Scientist: The target is a DUF2171 domain-containing protein from Moraxellaceae: MDLAEQLAVFAEKGNQQRIHLTDGRTLQGWIMEIREDDLLMSTGFSEKQGKDDWIPFTSIHLDQLQYWDTQQSLWAPFTIDPQ

The starting nanobody, numbered sequentially along its chain, is: EVQLVESGGGLVQPGGSLRLSCAASGRVSRIRMMAWYRQAPGKGRELVAGIIGSVIEVYADSVKGRFTISRDNAKNTLYLQMNSLRPEDTAVYYCAAGLNKYLNPLVRDPEKWDYWGQGTLVTVSS

Computed backbone of the complex, before any changes:
């Protein structure tokens, strides 16, 4: 599977996803769309304000992907195969 | 361009089965998502089943356990096996293909798909 396909599997994991960006930000929410080289992440839990940002794959620490595991009540890691 | 051609529709009695096919041709290597939608008279198109990101199968609640989606990548053909058909399954069934690699269930509106077939009519009637 290529990177975008692996990220699609990640997007289906758990109740929410968490990603860590190379600029130091942490984004938590839902992956809404994935394109060739970026993904659309919806953050914010406000009923009146959603924040949707297109995030380039190159700005994501791909070794630090996490999803909320509701059965264990913890953030679990998701591993990308670099090849 | 990509062309999608559906086949396999027809008239069938309740409880019967049909298998729909969607042959994709043209620049098919960029297609990352394929799905079946259906449109009953007086209603909008609704998602029936989809294959997203090559590995994620999704189904409308109304067809879970009765319908099975599959894809033959060598033939660039999407299939929908429909079992235990009911009158409410009567609709024109459309094949859709998308260049996006993933769409969350909350944003799987028909407008997000890049290519559509002409449709094939399925009628379930006694």
């Amino acid at each position: 599977m290529d990177l975008a396909e692996q990220l699609a599997v990640f997007a289906e994991k758990g109740n929410q996803q968490r990603i860590h960006l190379t600029d130091g930000r942490t984004l938590q929410g839902w992956i809404m769309e994935i394109r060739e080289d970026d993904l659309l992440m919806s953050t914010g839990f406000s009923e009146k304000q959603g924040k949707d940002d297109w995030i380039p794959f190159t700005s994501i620490h791909l070794d630090q992907l996490q999803y909320w595991d509701t059965q264990q009540s913890l953030w679990a890691p998701f591993t990308i195969d670099p090849q | 361009e990509v062309q999608l051609v559906e086949s396999g529709g027809g008239l069938v009695q309740p409880g019967g089965s049909l298998r729909l096919s969607c042959a994709a041709s043209g620049r098919v290597s960029r297609i990352r998502m394929m799905a079946w939608y259906r449109q009953a008279p007086g209603k909008g198109r609704e998602l029936v089943a989809g294959i997203i990101g090559s590995v994620i199968e999704v189904y409308a609640d109304s067809v879970k356990g009765r319908f099975t989606i599959s894809r033959d990548n060598a033939k660039n053909t999407l299939y929908l096996q429909m079992n235990s058909l009911r009158p409410e399954d009567t609709a024109v069934y459309y094949c859709a293909a998308g260049l996006n690699k993933y769409l969350n269930p909350l944003v799987r509106d028909p407008e997000k798909w890049d290519y559509w077939g002409q449709g094939t009519l399925v009628t379930v009637s006694s």

Colleague: All the structures and binding effects we discuss are computed predictions, not measurements.

Scientist: Does V107F, in the binder's CDR3, improve binding? The starting design has no reliable docked position, so V107's contacts are unknown.

Colleague: No, predicted binding gets worse. This design cannot be placed reliably either, so no contact explains why.

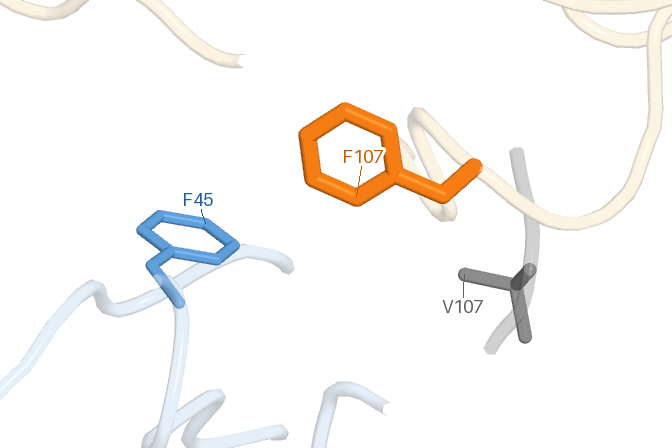
V107F near target F45, with the parent overlaid on the variant's pose (old side chain gray, new one orange, target residues blue). Here and below, any dashes link polar atoms that lie close in one sampled model; the description keeps to bonds found in a majority of the models.

Scientist: Is N100Q/L103Q worse at binding than the parent sequence? Neither CDR3 residue has known partners.

Colleague: Yes, it is predicted to be worse. Its placement stays uncertain, and the effects of the two glutamines cannot be separated.

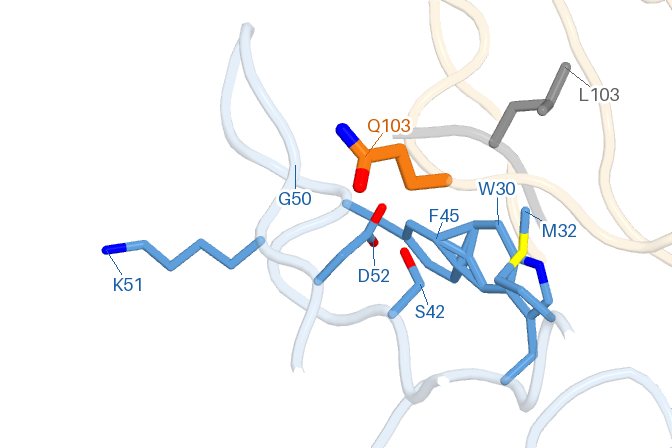
L103Q near target W30, M32 and F45, with the parent overlaid on the variant's pose.

Scientist: Y102N removes a CDR3 aromatic ring whose contacts are also unknown. Is it a stronger or weaker binder?

Colleague: Weaker, in the prediction. The ring may be useful, but there is no trustworthy complex to show how.

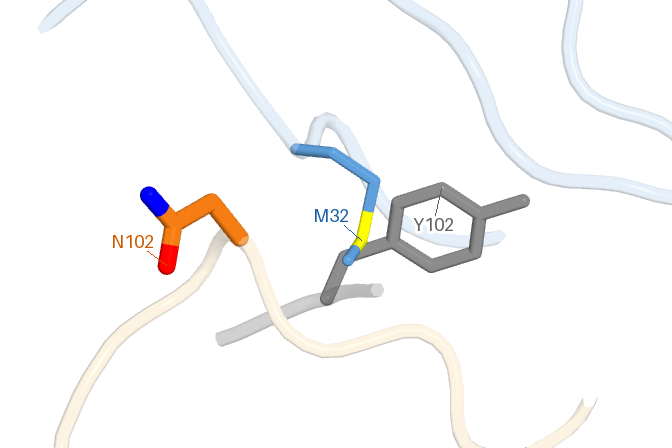
Y102N near target M32, with the parent overlaid on the variant's pose.

Scientist: I'm worried that N104V, in the same unplaced loop, might wreck binding. Should I be?

Colleague: Binding is predicted to worsen, yes. Trading the amide for a small, branched hydrophobe leaves the docking unresolved and the cause unclear.

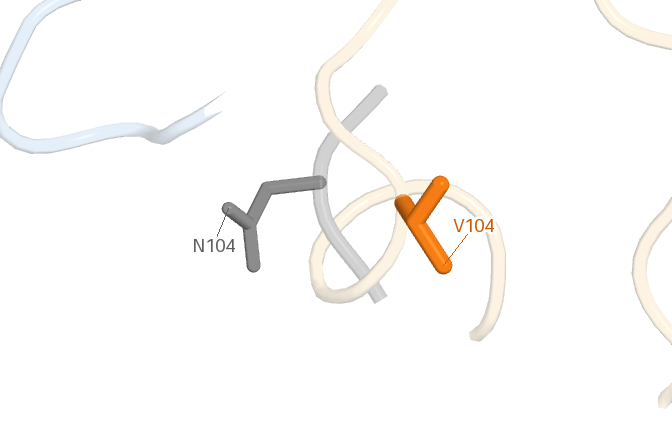
N104V, with the parent overlaid on the variant's pose and no target residue close enough to draw.

Scientist: What is the expected outcome of Y102F/N104L, again with no known contacts for the old residues?

Colleague: Probably much better binding, and this becomes the parent sequence. The binder now docks convincingly. Its F102 lies against target A4, E5, A8 and I34, while L104 meets target A11, E12 and I31 through I34. Their backbones hydrogen-bond to those of target I34 and M32, respectively. The more hydrophobic side chains likely fill the space between helix and strand, though neither mutation can take the credit alone.

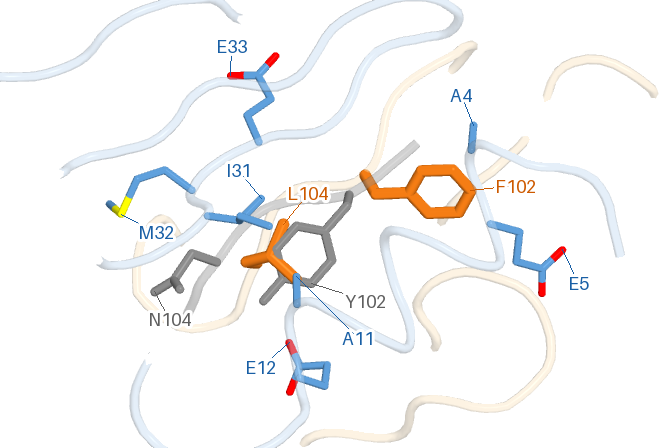
Y102F/N104L with target A4, E5, A11, E12 and I31 through E33.

Scientist: Could you tell me whether L104F weakens binding? It replaces the leucine lying between that helix and strand.

Colleague: Yes, it is predicted to be far weaker, and the defined docking disappears. The rigid ring may be too bulky. Valine also fared poorly, although in the starting sequence, so shape probably matters as well as hydrophobicity.

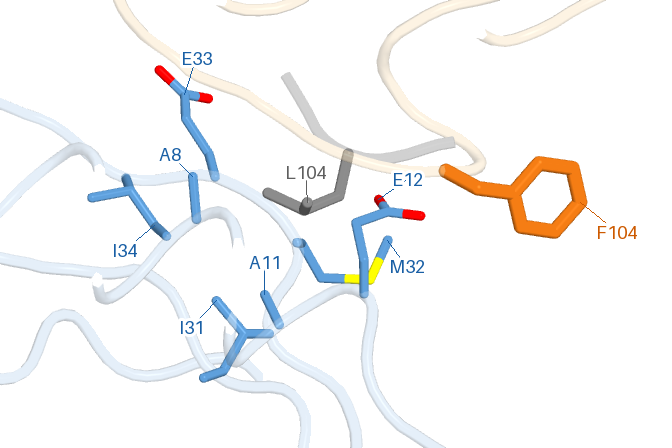
L104F overlaid on the parent's pose, near target A11, E12, I31 and M32.

Scientist: Does I56P/L103Y improve binding? In CDR2, I56 rests against target A8, V9 and E12, while the binder's L103 contacts target E33.

Colleague: No, predicted binding is far worse, with no dependable placement. Proline might distort CDR2, or tyrosine might crowd the strand.

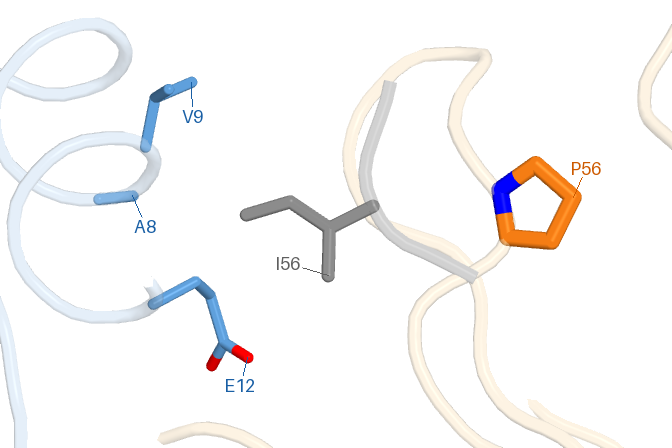
I56P overlaid on the parent's pose, near target A8, V9 and E12.

Scientist: Is R32L/G53Y/F102R worse than the parent sequence? R32 in CDR1 forms salt bridges with target D2 and E36, G53 in CDR2 grazes target E5, and F102 sits between helix and strand.

Colleague: Yes, far worse by prediction, and the docking becomes uncertain. Removing the salt bridges, adding bulk at 53 and putting charge in a hydrophobic site could each contribute.

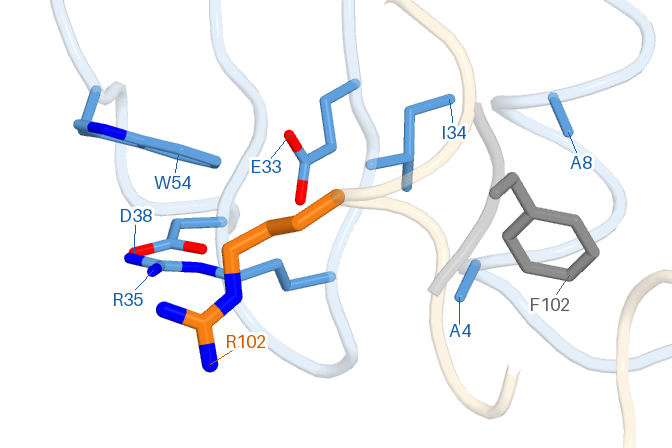
F102R overlaid on the parent's pose, near target A4, A8, E33 and I34.

Scientist: Is K101I stronger or weaker? This CDR3 lysine only brushes target E33 through E36.

Colleague: Stronger, as modelled, so it joins the parent sequence. I101 takes over F102's role, contacting target A4, A8 and I34 and pairing with the I34 backbone. The binder's F102 leaves target A4 and E5, and its L103 now meets target E12 and bonds to the M32 backbone. Binder N100 also reaches target R35, while R32 loses its bridge to target E36. The loop seems to slide by one residue, probably because isoleucine suits the hydrophobic patch better than lysine.

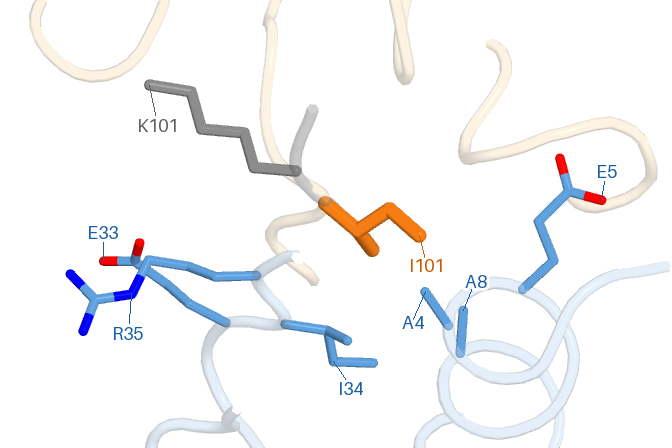
K101I with target A4, E5, A8 and E33 through R35.

Scientist: Should I worry about R32S/S54R/N100E? The binder's R32 pairs with target D2, its S54 hydrogen-bonds to target E5, and its N100 lies against target R35.

Colleague: Yes, binding is predicted to worsen greatly, and no reliable complex remains. Although R54 and E100 are opposite in charge to their target neighbors, that may not compensate for removing the existing polar contacts.

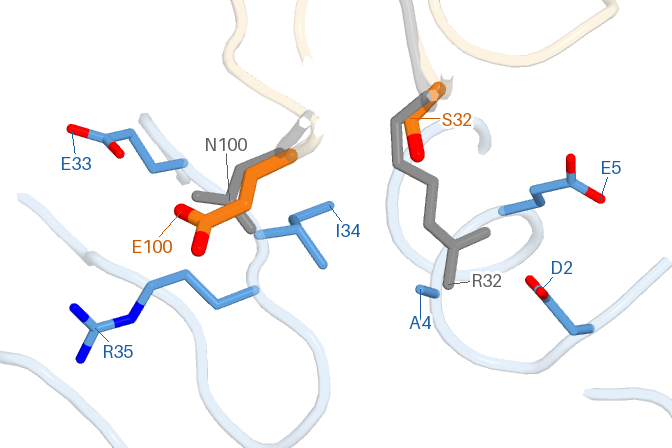
N100E and R32S with target D2, E5, E33 and R35.

Scientist: What should we expect from S54K/N100M, at those same positions facing target E5 and R35?

Colleague: Probably diminished binding. M100 still meets target R35, and K54 touches target E5 but without serine's hydrogen bonds. Their loss may outweigh the salt bridges that binder R32 gains to target E5 and E36, though methionine could share the blame.

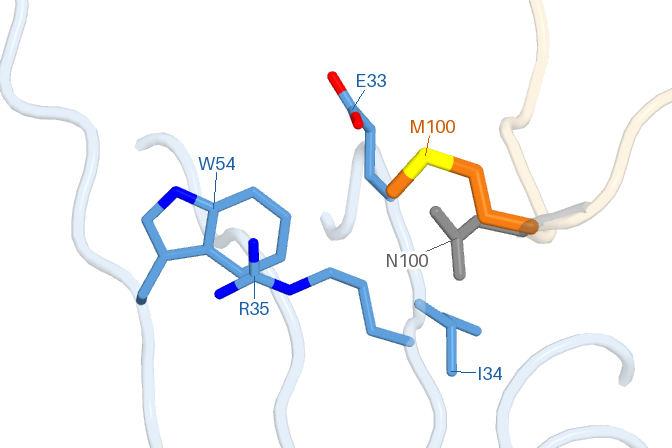
N100M with target E33, I34, R35 and W54.

Scientist: I wonder whether R32Y makes a weaker binder, given the arginine's salt bridge to target D2.

Colleague: Yes, a far weaker one is predicted. Tyrosine hydrogen-bonds to target D2 and contacts A4 and E5, but the salt bridge is gone. Binder S54 also loses its bonds to target E5, and L103 leaves target E12. This single mutation suggests that a neutral ring cannot replace a positive charge beside this acidic stretch.

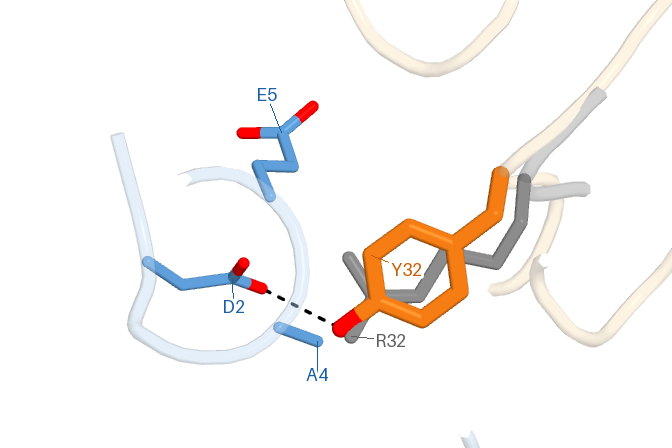
R32Y with target D2, A4 and E5.

Scientist: Does G53R improve binding? The glycine makes only glancing contact with target E5.

Colleague: No, modelled binding is worse. R53 leans on target E5, and binder R32 gains a salt bridge there, but S54 again loses its hydrogen bonds and L103 its contact with target E12. A large side chain probably displaces the neighboring serine.

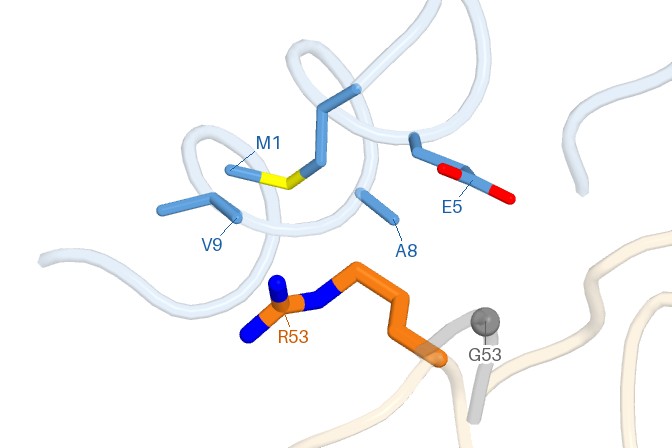
G53R with target M1, E5, A8 and V9.

Scientist: Is L99E/F102R/V107G worse than the parent sequence? In CDR3, L99 and V107 have no consistent target partners, and F102 now just skims target M32 and E33.

Colleague: Yes, it is computed to be worse. R102 gains a salt bridge to target E33, but binder K112 loses its own. S54 also loses its backbone bond to target E5, and I101 its contact with target A4. The new bridge may merely replace the old one, while the other mutations could unsettle the loop.

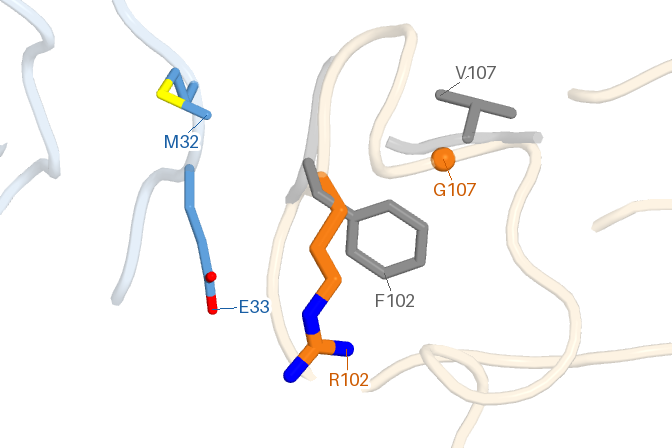
F102R and V107G with target M32 and E33.

Scientist: Is I56Y/I101F/L103V stronger or weaker? I56 touches target A8, V9 and E12, I101 sits against target A4, A8 and I34, and L103 meets target A11 and E12.

Colleague: Stronger, the prediction says, making this the parent sequence. F101 keeps isoleucine's partners and adds target E5, V103 adds packing against target M32, and both retain their backbone bonds. Y56 contacts only target E12, while binder V55 takes over A8 and V9. At target E33, binder N100 gains a hydrogen bond and K112 loses its bridge. A larger residue at 101 with a smaller one at 103 may fit better, but no mutation is isolated.

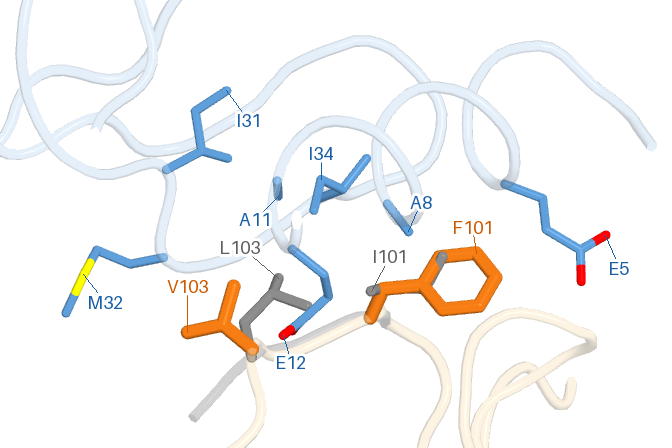
I101F and L103V with target E5, A8, A11, E12, M32 and I34.

Scientist: Should I worry that V55L/Y56K might wreck binding? V55 covers target A8 and V9, and Y56 rests on target E12.

Colleague: Yes, binding is predicted to fall sharply. L55 keeps valine's partners, K56 forms a salt bridge with target E12, and R32 regains one with target E36. However, binder V103 leaves target A11 and E12, and L104 loses its backbone hydrogen bond to that glutamate. The CDR2 changes seem to cost CDR3 its hold on the helix.

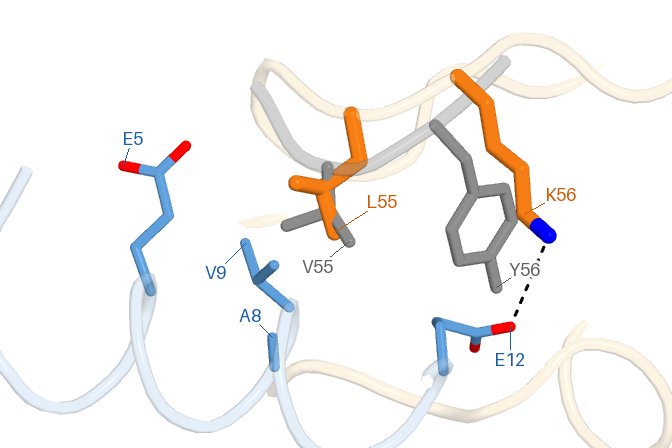
V55L/Y56K with target E5, A8, V9 and E12.

Scientist: Which design is best overall?

Colleague: The one carrying I56Y/K101F/Y102F/L103V/N104L, which has a confidently modelled interface and is predicted to bind far better than the start: EVQLVESGGGLVQPGGSLRLSCAASGRVSRIRMMAWYRQAPGKGRELVAGIIGSVYEVYADSVKGRFTISRDNAKNTLYLQMNSLRPEDTAVYYCAAGLNFFVLPLVRDPEKWDYWGQGTLVTVSS

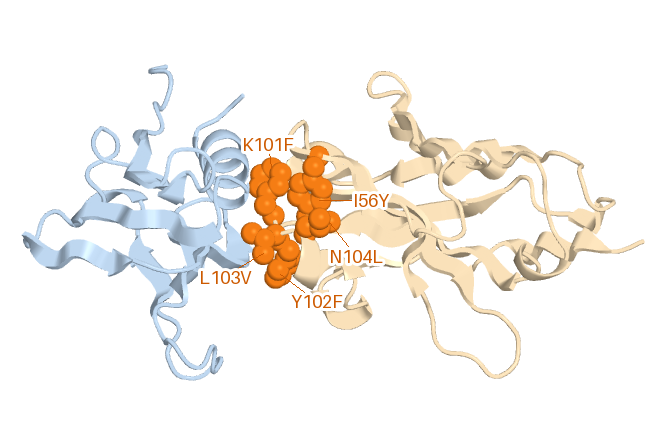
The final complex, with the target pale blue, the binder pale orange and side chains that differ from the start as orange spheres.

Scientist: What does this target want from a binder?

Colleague: The predictions favor a hydrophobic CDR3 lying between the target's helix and strand. Binder positions 101 and 103 anchor it, with phenylalanine and valine in the best design, their backbones pairing with target I34 and M32. Around them, N100 offers an amide near target E33 and R35, F102 and L106 cover target E33 and M32, and L104 makes a backbone bond to target E12.

Along the target's acidic N-terminal stretch and helix, they favor arginine at binder position 32 for target D2, and glycine at 53 with serine at 54 for hydrogen bonding to target E5. A compact valine at 55 covers target A8 and V9, with tyrosine at 56 against target E12.

They argue against losing the charge at 32, or adding bulk at 53, 54 or 104. They also discourage adding charges simply to match the target's glutamates, since designs that gain salt bridges while losing hydrogen bonds or CDR3 packing are predicted to bind worse.